How does a nanobody grip a surface where charged loops sit beside tyrosine-bearing strands and a stretch of helix? Polar groups need partners when they give up water, and nonpolar ones need a matching shape. That is our problem on the DUF4258 domain-containing protein from a Chloroflexota bacterium. Every structure and binding effect here is inferred by computation, not observed.

Our target: MLDNVDDRPVIWDRANRKHIEKDHPERGITVAEVEDAMTDSTREEVPDRKREGYWLVRGRTAAGRRLLVAWVEYRNGRYPVHAHVIGRRGK

Our starting nanobody: QVQLVESGGGLVQAGGSLRLSCAASGSISSFAVLGWYRQAPGKQRELVAAIIGGSSIDYADSVKGRFTLSRDNAKNTVYLQMNSLKPEDTAVYYCNVAGNRDYWGQGTQVTVSS

Predicted starting complex, target first:
């Protein structure tokens, strides 16, 4: 179990906050929701097979939305770079 | 294995400009972090600018508005345009490409005279 998840801090700056919330407003995803999904105790996390240094996380927000979050290691933490909603119909 | 070669450093007067280039021996488009760090004498290596996850750009506060990071994926090259240079920018500048491993260039000296 511990070998499958990374518990390092989630890292935010102006650039990735803008990218998550402002560059894709149609997705309706907040920084808080991304952080919820990345700290969800039931999250699933795997390395991205196509992009070196990327990780993919499937986790839930506090409201129960399921997100797919892509993050990279940066500044000794988990730096989110993409998110979208997943589920039966959440594409 | 990626090899990185920096160029464009040199001596310049304060207020001047330089453009650094970092040519990679292979594709850089799929790597998690691309950027530039610098190290002045007696100081630790510090971030100057990085493209993270292909879409976010992080600049050190001391260079915001003066330096511009860009890339040309077709040439496998990362650029740092440095304007309004100050003596405090004097350092060895290192190109970095990071994914599962970090790759570093050998560094190029930038010296800004007052």
């Amino acid at each position: 179990m511990l070998d499958n998840v990374d518990d390092r801090p989630v890292i935010w700056d102006r650039a990735n906050r803008k990218h998550i919330e402002k560059d894709h407003p149609e997705r309706g995803i907040t920084v808080a929701e991304v952080e919820d999904a990345m700290t969800d105790s039931t999250r699933e996390e795997v390395p991205d097979r196509k992009r070196e240094g990327y990780w993919l996380v499937r986790g839930r927000t506090a409201a129960g939305r399921r997100l797919l979050v892509a993050w990279v290691e940066y500044r000794n933490g988990r730096y989110p770079v993409h998110a979208h909603v997943i589920g039966r119909r959440g594409k | 294995q990626v090899q990185l070669v920096e160029s464009g450093g040199g001596l310049v007067q304060a207020g001047g400009s330089l453009r650094l280039s970092c040519a990679a021996s292979g594709s850089i488009s799929s790597f998690a972090v691309l950027g530039w760090y610098r190290q002045a004498p007696g100081k630790q290596r510090e971030l100057v600018a990085a493209i993270i996850g292909g879409s976010s750009i992080d600049y050190a506060d001391s260079v915001k508005g003066r330096f511009t990071l860009s890339r040309d994926n077709a040439k496998n090259t990362v650029y740092l345009q440095m304007n309004s240079l100050k003596p405090e920018d004097t350092a060895v500048y290192y190109c970095n490409v990071a994914g599962n491993r970090d790759y570093w260039g050998q560094g190029t000296q930038v010296t800004v005279s007052s």

Numbering is sequential along each chain rather than by antibody convention. Each step mutates the parent sequence, the best design so far, and is compared with it. Only an improvement replaces the parent.

## Step 1: F31H+A32F+G53A

Judged against the parent sequence, F31H+A32F+G53A confers greatly diminished predicted binding. In the parent, binder F31 rests on target E52, A32 nestles against target G53, Y54 and V72, and binder G53 hydrogen-bonds to target Y54. The variant cannot be placed reliably, so crowding by the phenylalanine is only a guess.

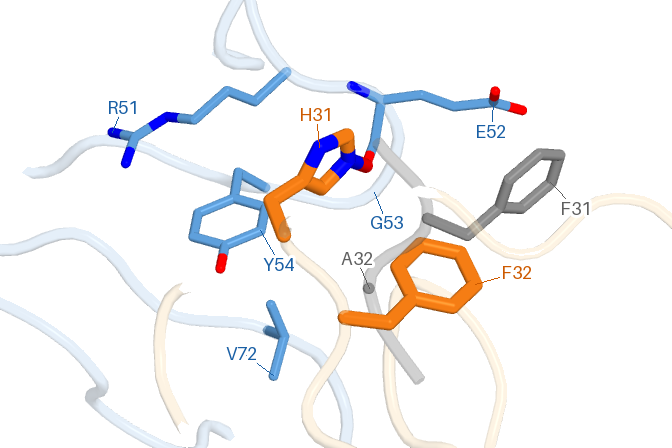
A32F and F31H near target E52, Y54 and V72, with old side chains gray, new ones orange and target residues blue. Throughout, dashed lines are the polar contacts of just the one model drawn; the discussion ignores those that don't recur across predictions.

## Step 2: A32L+S56I+D58M

Applied to this binder, A32L+S56I+D58M is predicted to be highly detrimental. We again enlarge A32, and replace the aspartate that hydrogen-bonds to target Y74. Either could hurt, but no dependable complex emerges to tell us.

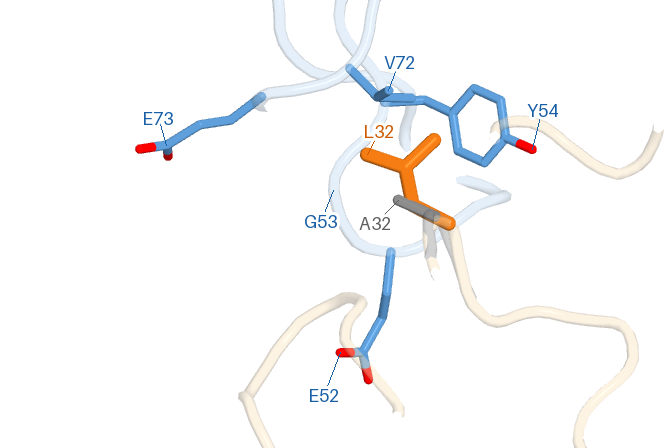
A32L overlaid on the parent's pose, near target G53, Y54 and V72.

## Step 3: F31W+G53S

Modelled binding for F31W+G53S seems far weaker than for the parent, with no trustworthy arrangement to inspect. Binder G53 reaches target Y54 through its backbone, perhaps using a shape that suits glycine, though tryptophan might also crowd target E52.

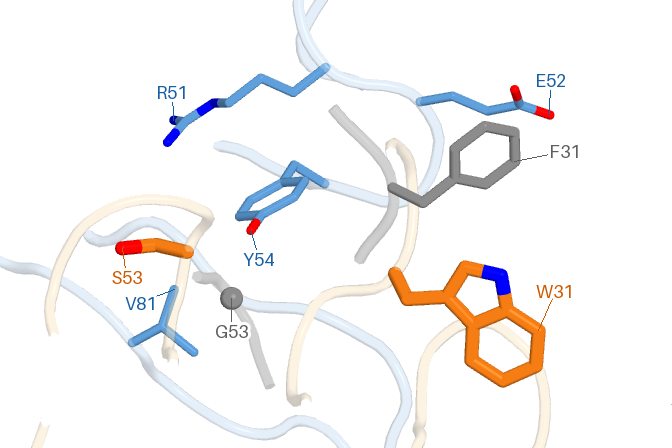
F31W and G53S near target E52, Y54 and V81.

## Step 4: G54Q+S55H

What G54Q+S55H does to predicted binding is improve it, and we carry both mutations forward. Binder Q54 grazes target R51 and Y54, while H55 lies against target H19, as serine did. The ring may offer more surface, but binder G53 loses its hydrogen bond to target Y54, so the contacts leave the gain largely unexplained.

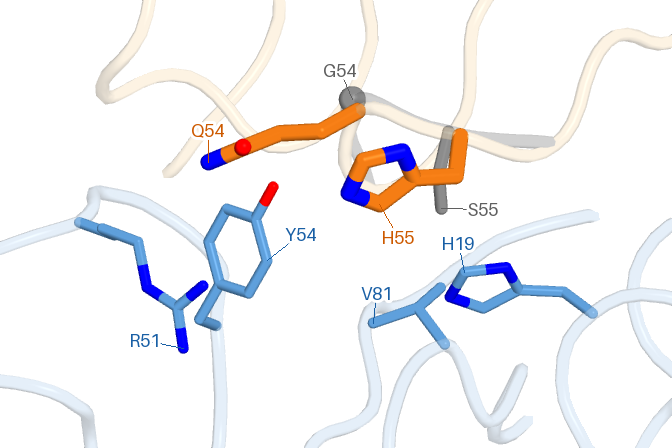
S55H and G54Q near target H19, R51 and Y54.

## Step 5: H55S+N100T

So here's the deal with H55S+N100T: it is expected to bind worse. Binder T100 still hydrogen-bonds to target E52, but lacks asparagine's packing there and its bond to the target G53 backbone. That loss, or the smaller residue against target H19, may outweigh the restored bond from binder G53 to target Y54.

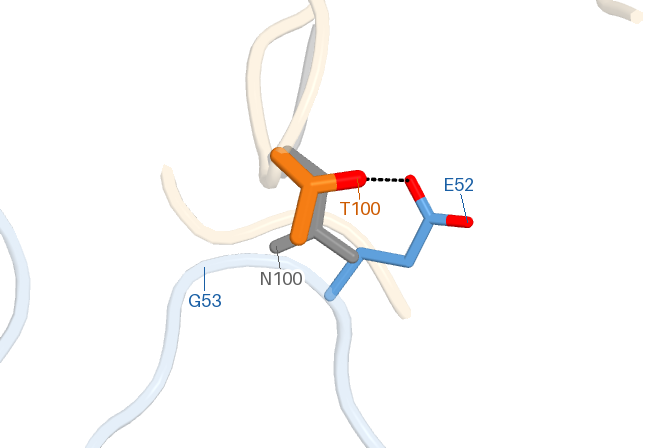
N100T beside target E52 and G53.

## Step 6: Q54G+S56I+I57L

Q54G+S56I+I57L in the binder sharply weakens computed binding. In the parent, S56 sits against target A15 and Y79, while Q54 and I57 only brush the target. With no credible structure for the variant, the cause stays open.

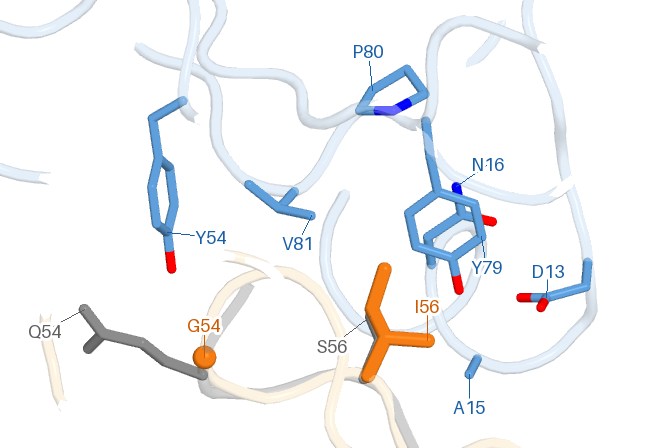
S56I and Q54G overlaid on the parent's pose, near target A15, Y54 and Y79.

## Step 7: F31V+I52L

Against the parent sequence, F31V+I52L gives much poorer predicted binding and no settled placement. Binder I52 lies against target Y74 and Y79, where leucine's different branching might fit badly. Valine may also cover less of target E52 than phenylalanine does.

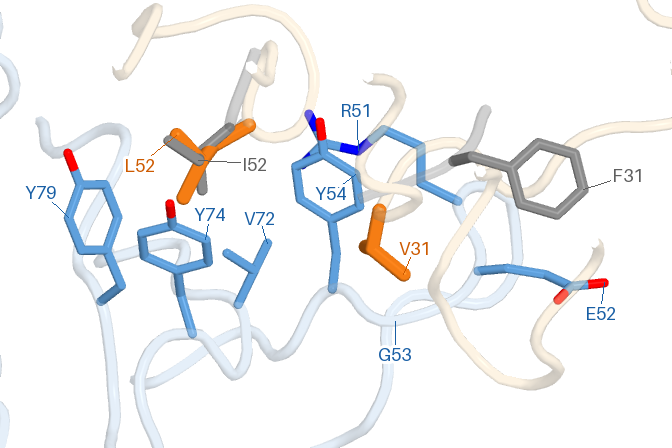
I52L and F31V overlaid on the parent's pose, near target E52, Y74 and Y79.

## Step 8: G99Y+N100K

G99Y+N100K is predicted to be strongly detrimental. Binder Y99 now leans on target E52, but K100 keeps none of asparagine's bonds to target E52 and G53. Binder S30, F31 and A32 also lose contacts with E52, suggesting that changes in CDR3 can unseat CDR1 from the loop they share.

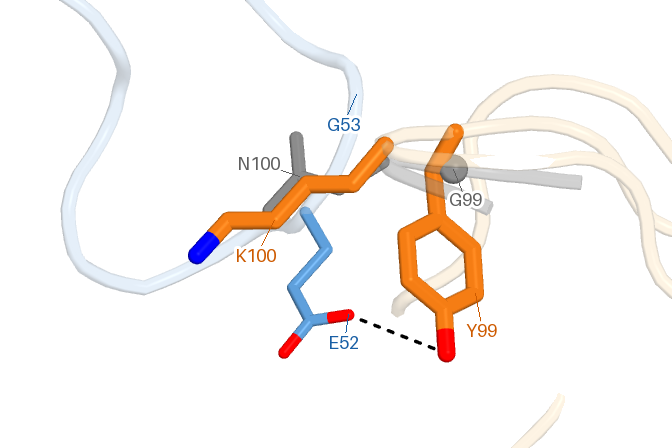
N100K and G99Y beside target E52 and G53.

## Step 9: I52T+G53N

Computed affinity for I52T+G53N looks far lower than the parent's. Threonine offers target Y74 and Y79 less nonpolar surface, and asparagine adds bulk near target Y54 and V81. Both explanations are tentative, because the variant's position is uncertain.

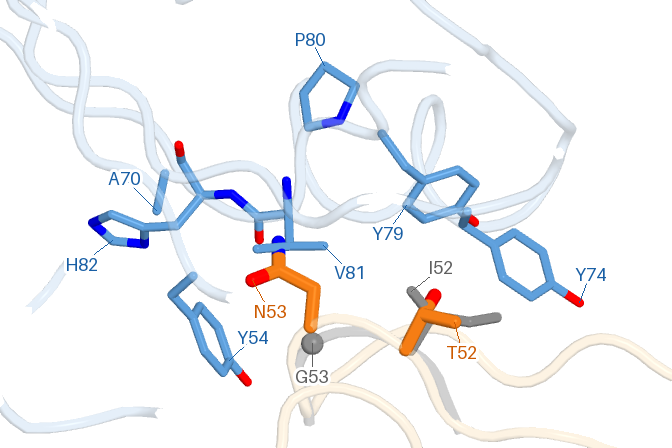
I52T and G53N overlaid on the parent's pose, near target Y54, Y74 and Y79.

## Step 10: A32P+A98D

What A32P+A98D does to modelled binding is reduce it severely. Proline keeps alanine's packing but has no amide hydrogen, and its backbone bond to target E52 disappears. Binder S30, F31 and N100 lose contacts with that loop too. D98 makes no lasting contact and may repel target E52.

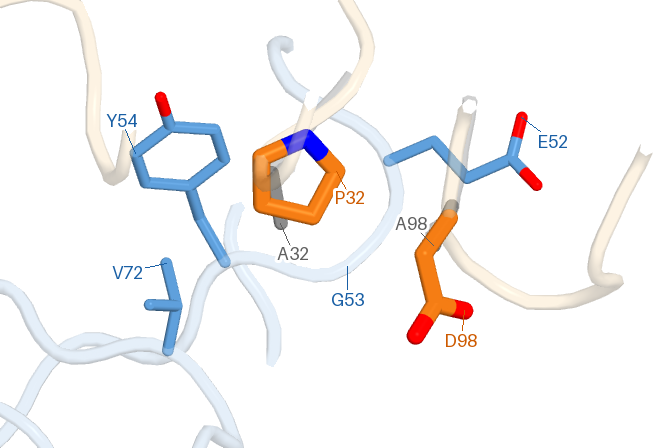
A32P and A98D near target E52, G53, Y54 and V72.

## Step 11: Q54G+S56I

Here's the deal with Q54G+S56I: it is predicted to bind better, and becomes the parent. Binder I56 spreads across target A15, N16, H19 and V81, plausibly burying more surface than serine. The binder's G53 and G54 backbones hydrogen-bond to target Y54, H55 bonds to target H19, and S30 meets target R51.

Notice that step 6 differs only by I57L. That seemingly mild mutation accounts for the earlier collapse, although the light contact of binder I57 with target A15 doesn't tell us why.

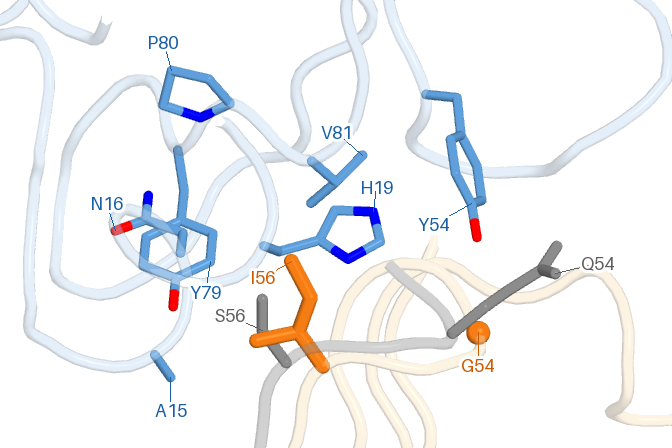
S56I and Q54G near target A15, N16, H19, Y54 and V81.

## Step 12: D58G+R101K

D58G+R101K drastically weakens predicted binding, leaving no reliable complex. Binder D58 had a hydrogen bond to target Y74 and a salt bridge to target R75, whereas R101 had no stable partner. The lost aspartate is therefore the likelier cause.

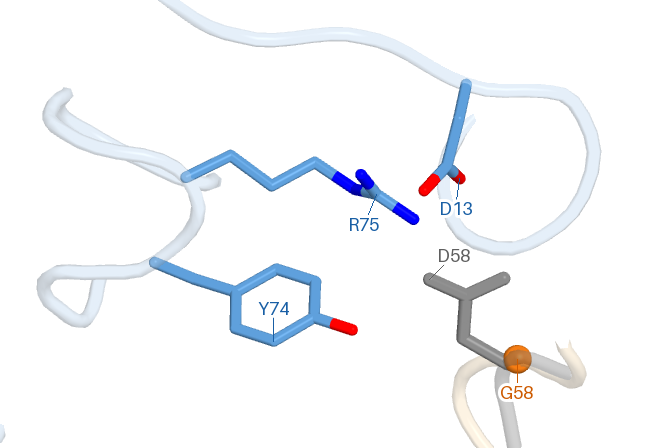
D58G overlaid on the parent's pose, near target D13, Y74 and R75.

## Step 13: I52L+G53F

Compared with the parent, I52L+G53F confers far weaker computed binding, and its placement is unresolved. Leucine may disturb the fit against target Y74 and Y79, and a phenyl ring may find no room beside target Y54.

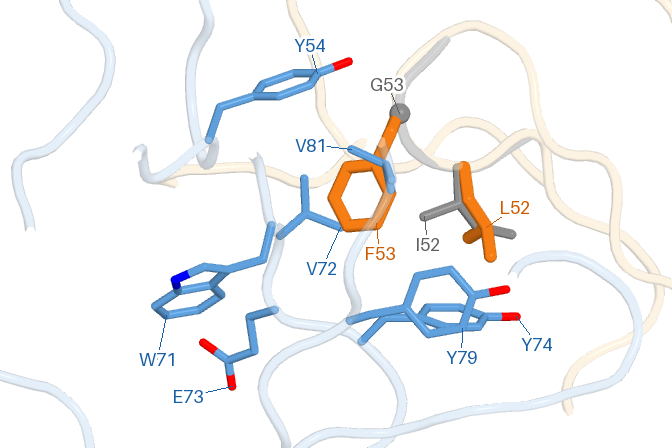
G53F and I52L overlaid on the parent's pose, near target Y54, Y74 and Y79.

## Step 14: H55V+D58L

In this binder, H55V+D58L is predicted to be very damaging. Valine still touches target H19 and leucine rests on target Y74, but the hydrogen bonds to those residues vanish, along with the salt bridge to target R75. Nonpolar contact seems a poor substitute, even though it removes a like charge near target D13.

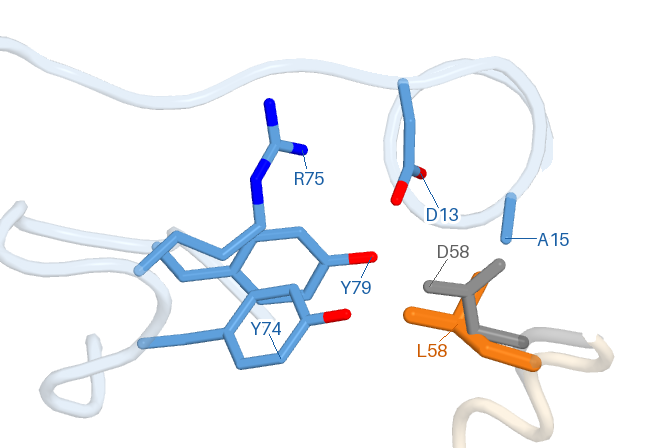
D58L near target D13, Y74 and R75.

## Step 15: F31Y+A98K+R101N

Modelled binding for F31Y+A98K+R101N seems stronger than the parent's, so we keep all three. Binder Y31 covers target E52 as phenylalanine did, K98 only skims it, and N101 has no persistent contact. Elsewhere, binder A50 and D58 gain packing against target Y74. Lysine's charge may complement E52, but we cannot credit any one mutation.

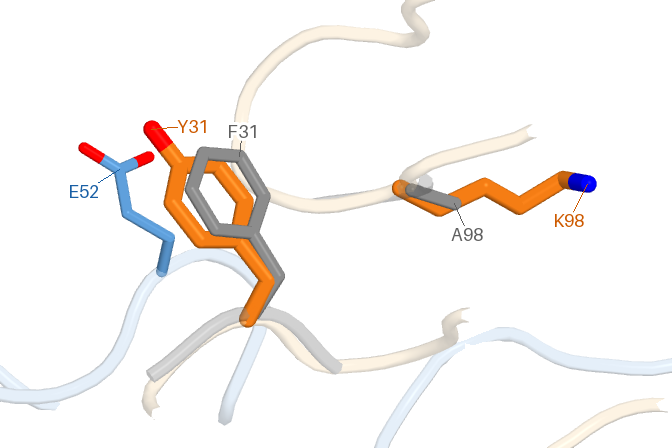
F31Y and A98K beside target E52.

## Step 16: A32L+A50I+D58L

The effect of A32L+A50I+D58L on predicted binding is a steep reduction. We enlarge two alanines already touching the target and remove the carboxylate that engages target Y74 and R75. Crowding and lost polar bonds are plausible, though there is no convincing structure to check.

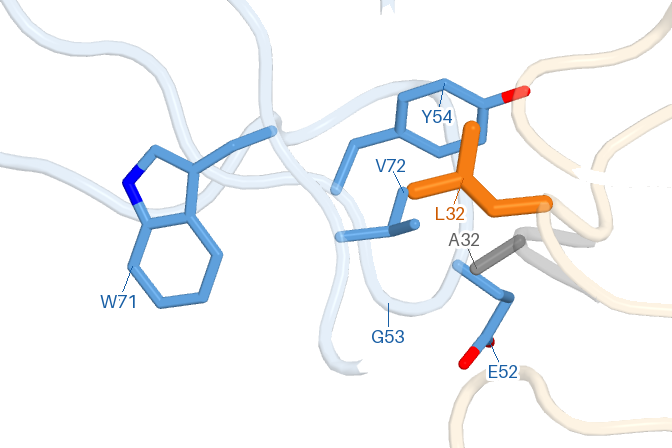
A32L overlaid on the parent's pose, near target G53, Y54 and V72.

## Step 17: Y31F+H55D+I56S

Here's the story with Y31F+H55D+I56S: it is expected to bind much worse. Binder S56 retains target Y79 but gives up isoleucine's reach to A15, N16, H19 and V81. That supports a larger side chain here, although D55 also brings a charge against target H19, and binder N100 loses a hydrogen bond to target E52.

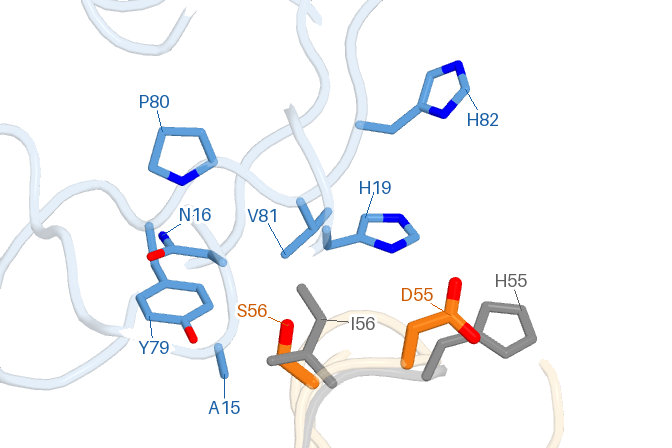
I56S and H55D near target A15, N16, H19, Y79 and V81.

## Step 18: V33Y+A50F+G54L

V33Y+A50F+G54L greatly weakens modelled binding. Binder Y33 reaches target V72 and E73, and the L54 backbone bonds to target Y54. Yet positions 33 and 50 both leave target Y74, and binder G53 and N100 lose hydrogen bonds. The larger residues may be shifting the whole fit.

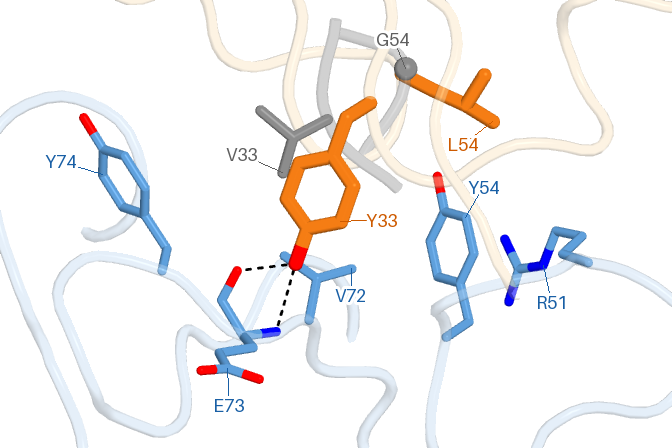
V33Y and G54L near target Y54, V72, E73 and Y74.

## Step 19: I56T+G99H

Judged against the parent sequence, I56T+G99H confers much lower predicted affinity. Binder H99 gains hydrogen bonds to target E52 and G53, but S30 and Y31 let go of that loop, echoing step 8. Meanwhile, T56 no longer reaches target H19 or V81. Either loss could outweigh the new bonds.

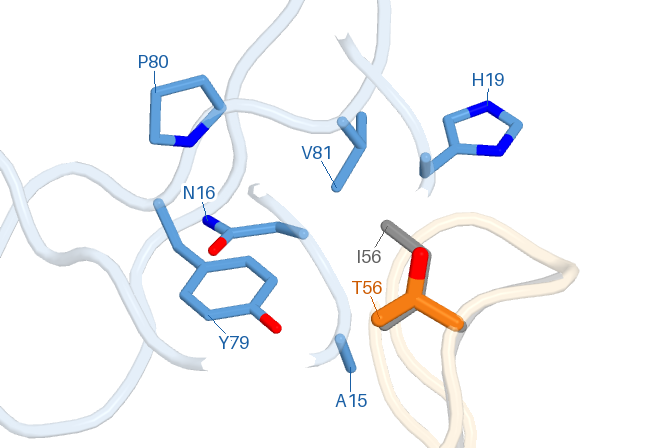
I56T near target A15, N16, H19, Y79 and V81.

## What this target wants

The best design comes from step 15 and is predicted to bind far better than the start, with a confidently modelled interface. It carries F31Y+S55H+S56I+A98K+R101N, since G54Q was reversed along the way.

Our final sequence: QVQLVESGGGLVQAGGSLRLSCAASGSISSYAVLGWYRQAPGKQRELVAAIIGGHIIDYADSVKGRFTLSRDNAKNTVYLQMNSLKPEDTAVYYCNVKGNNDYWGQGTQVTVSS

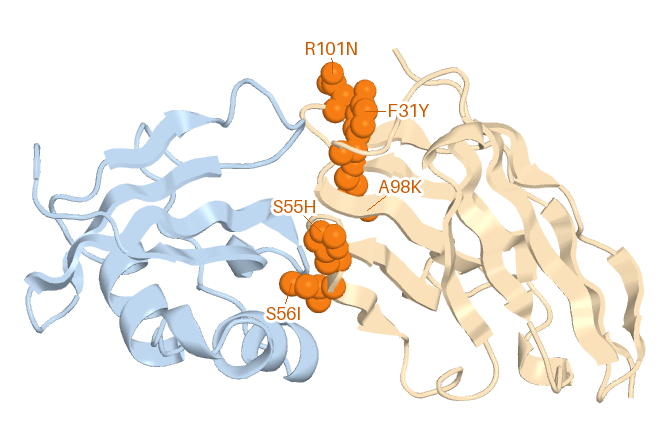
The final complex, with the target pale blue, the binder pale orange and side chains that differ from the start as orange spheres.

At the target's E52 loop, the predictions favor backbone hydrogen bonds from binder S30 and a small A32, an aromatic ring at 31, and asparagine at 100. Around target Y74 and Y79, they favor the binder's compact nonpolar V33, A50 and I52, with D58 supplying a carboxylate for target Y74 and R75. Where the target's helix meets Y79 and V81, they favor isoleucine at binder 56, and beside target Y54, glycine at binder 53.

They disfavor bulk at binder 32, 33, 50, 53 and 99, proline at 32, leucine at 57, and removal of D58 or N100. Apart from I57L, those cautions rest on mutations made in groups. Above all, the predictions favor adding contact only where the existing hold on the target's E52 loop survives.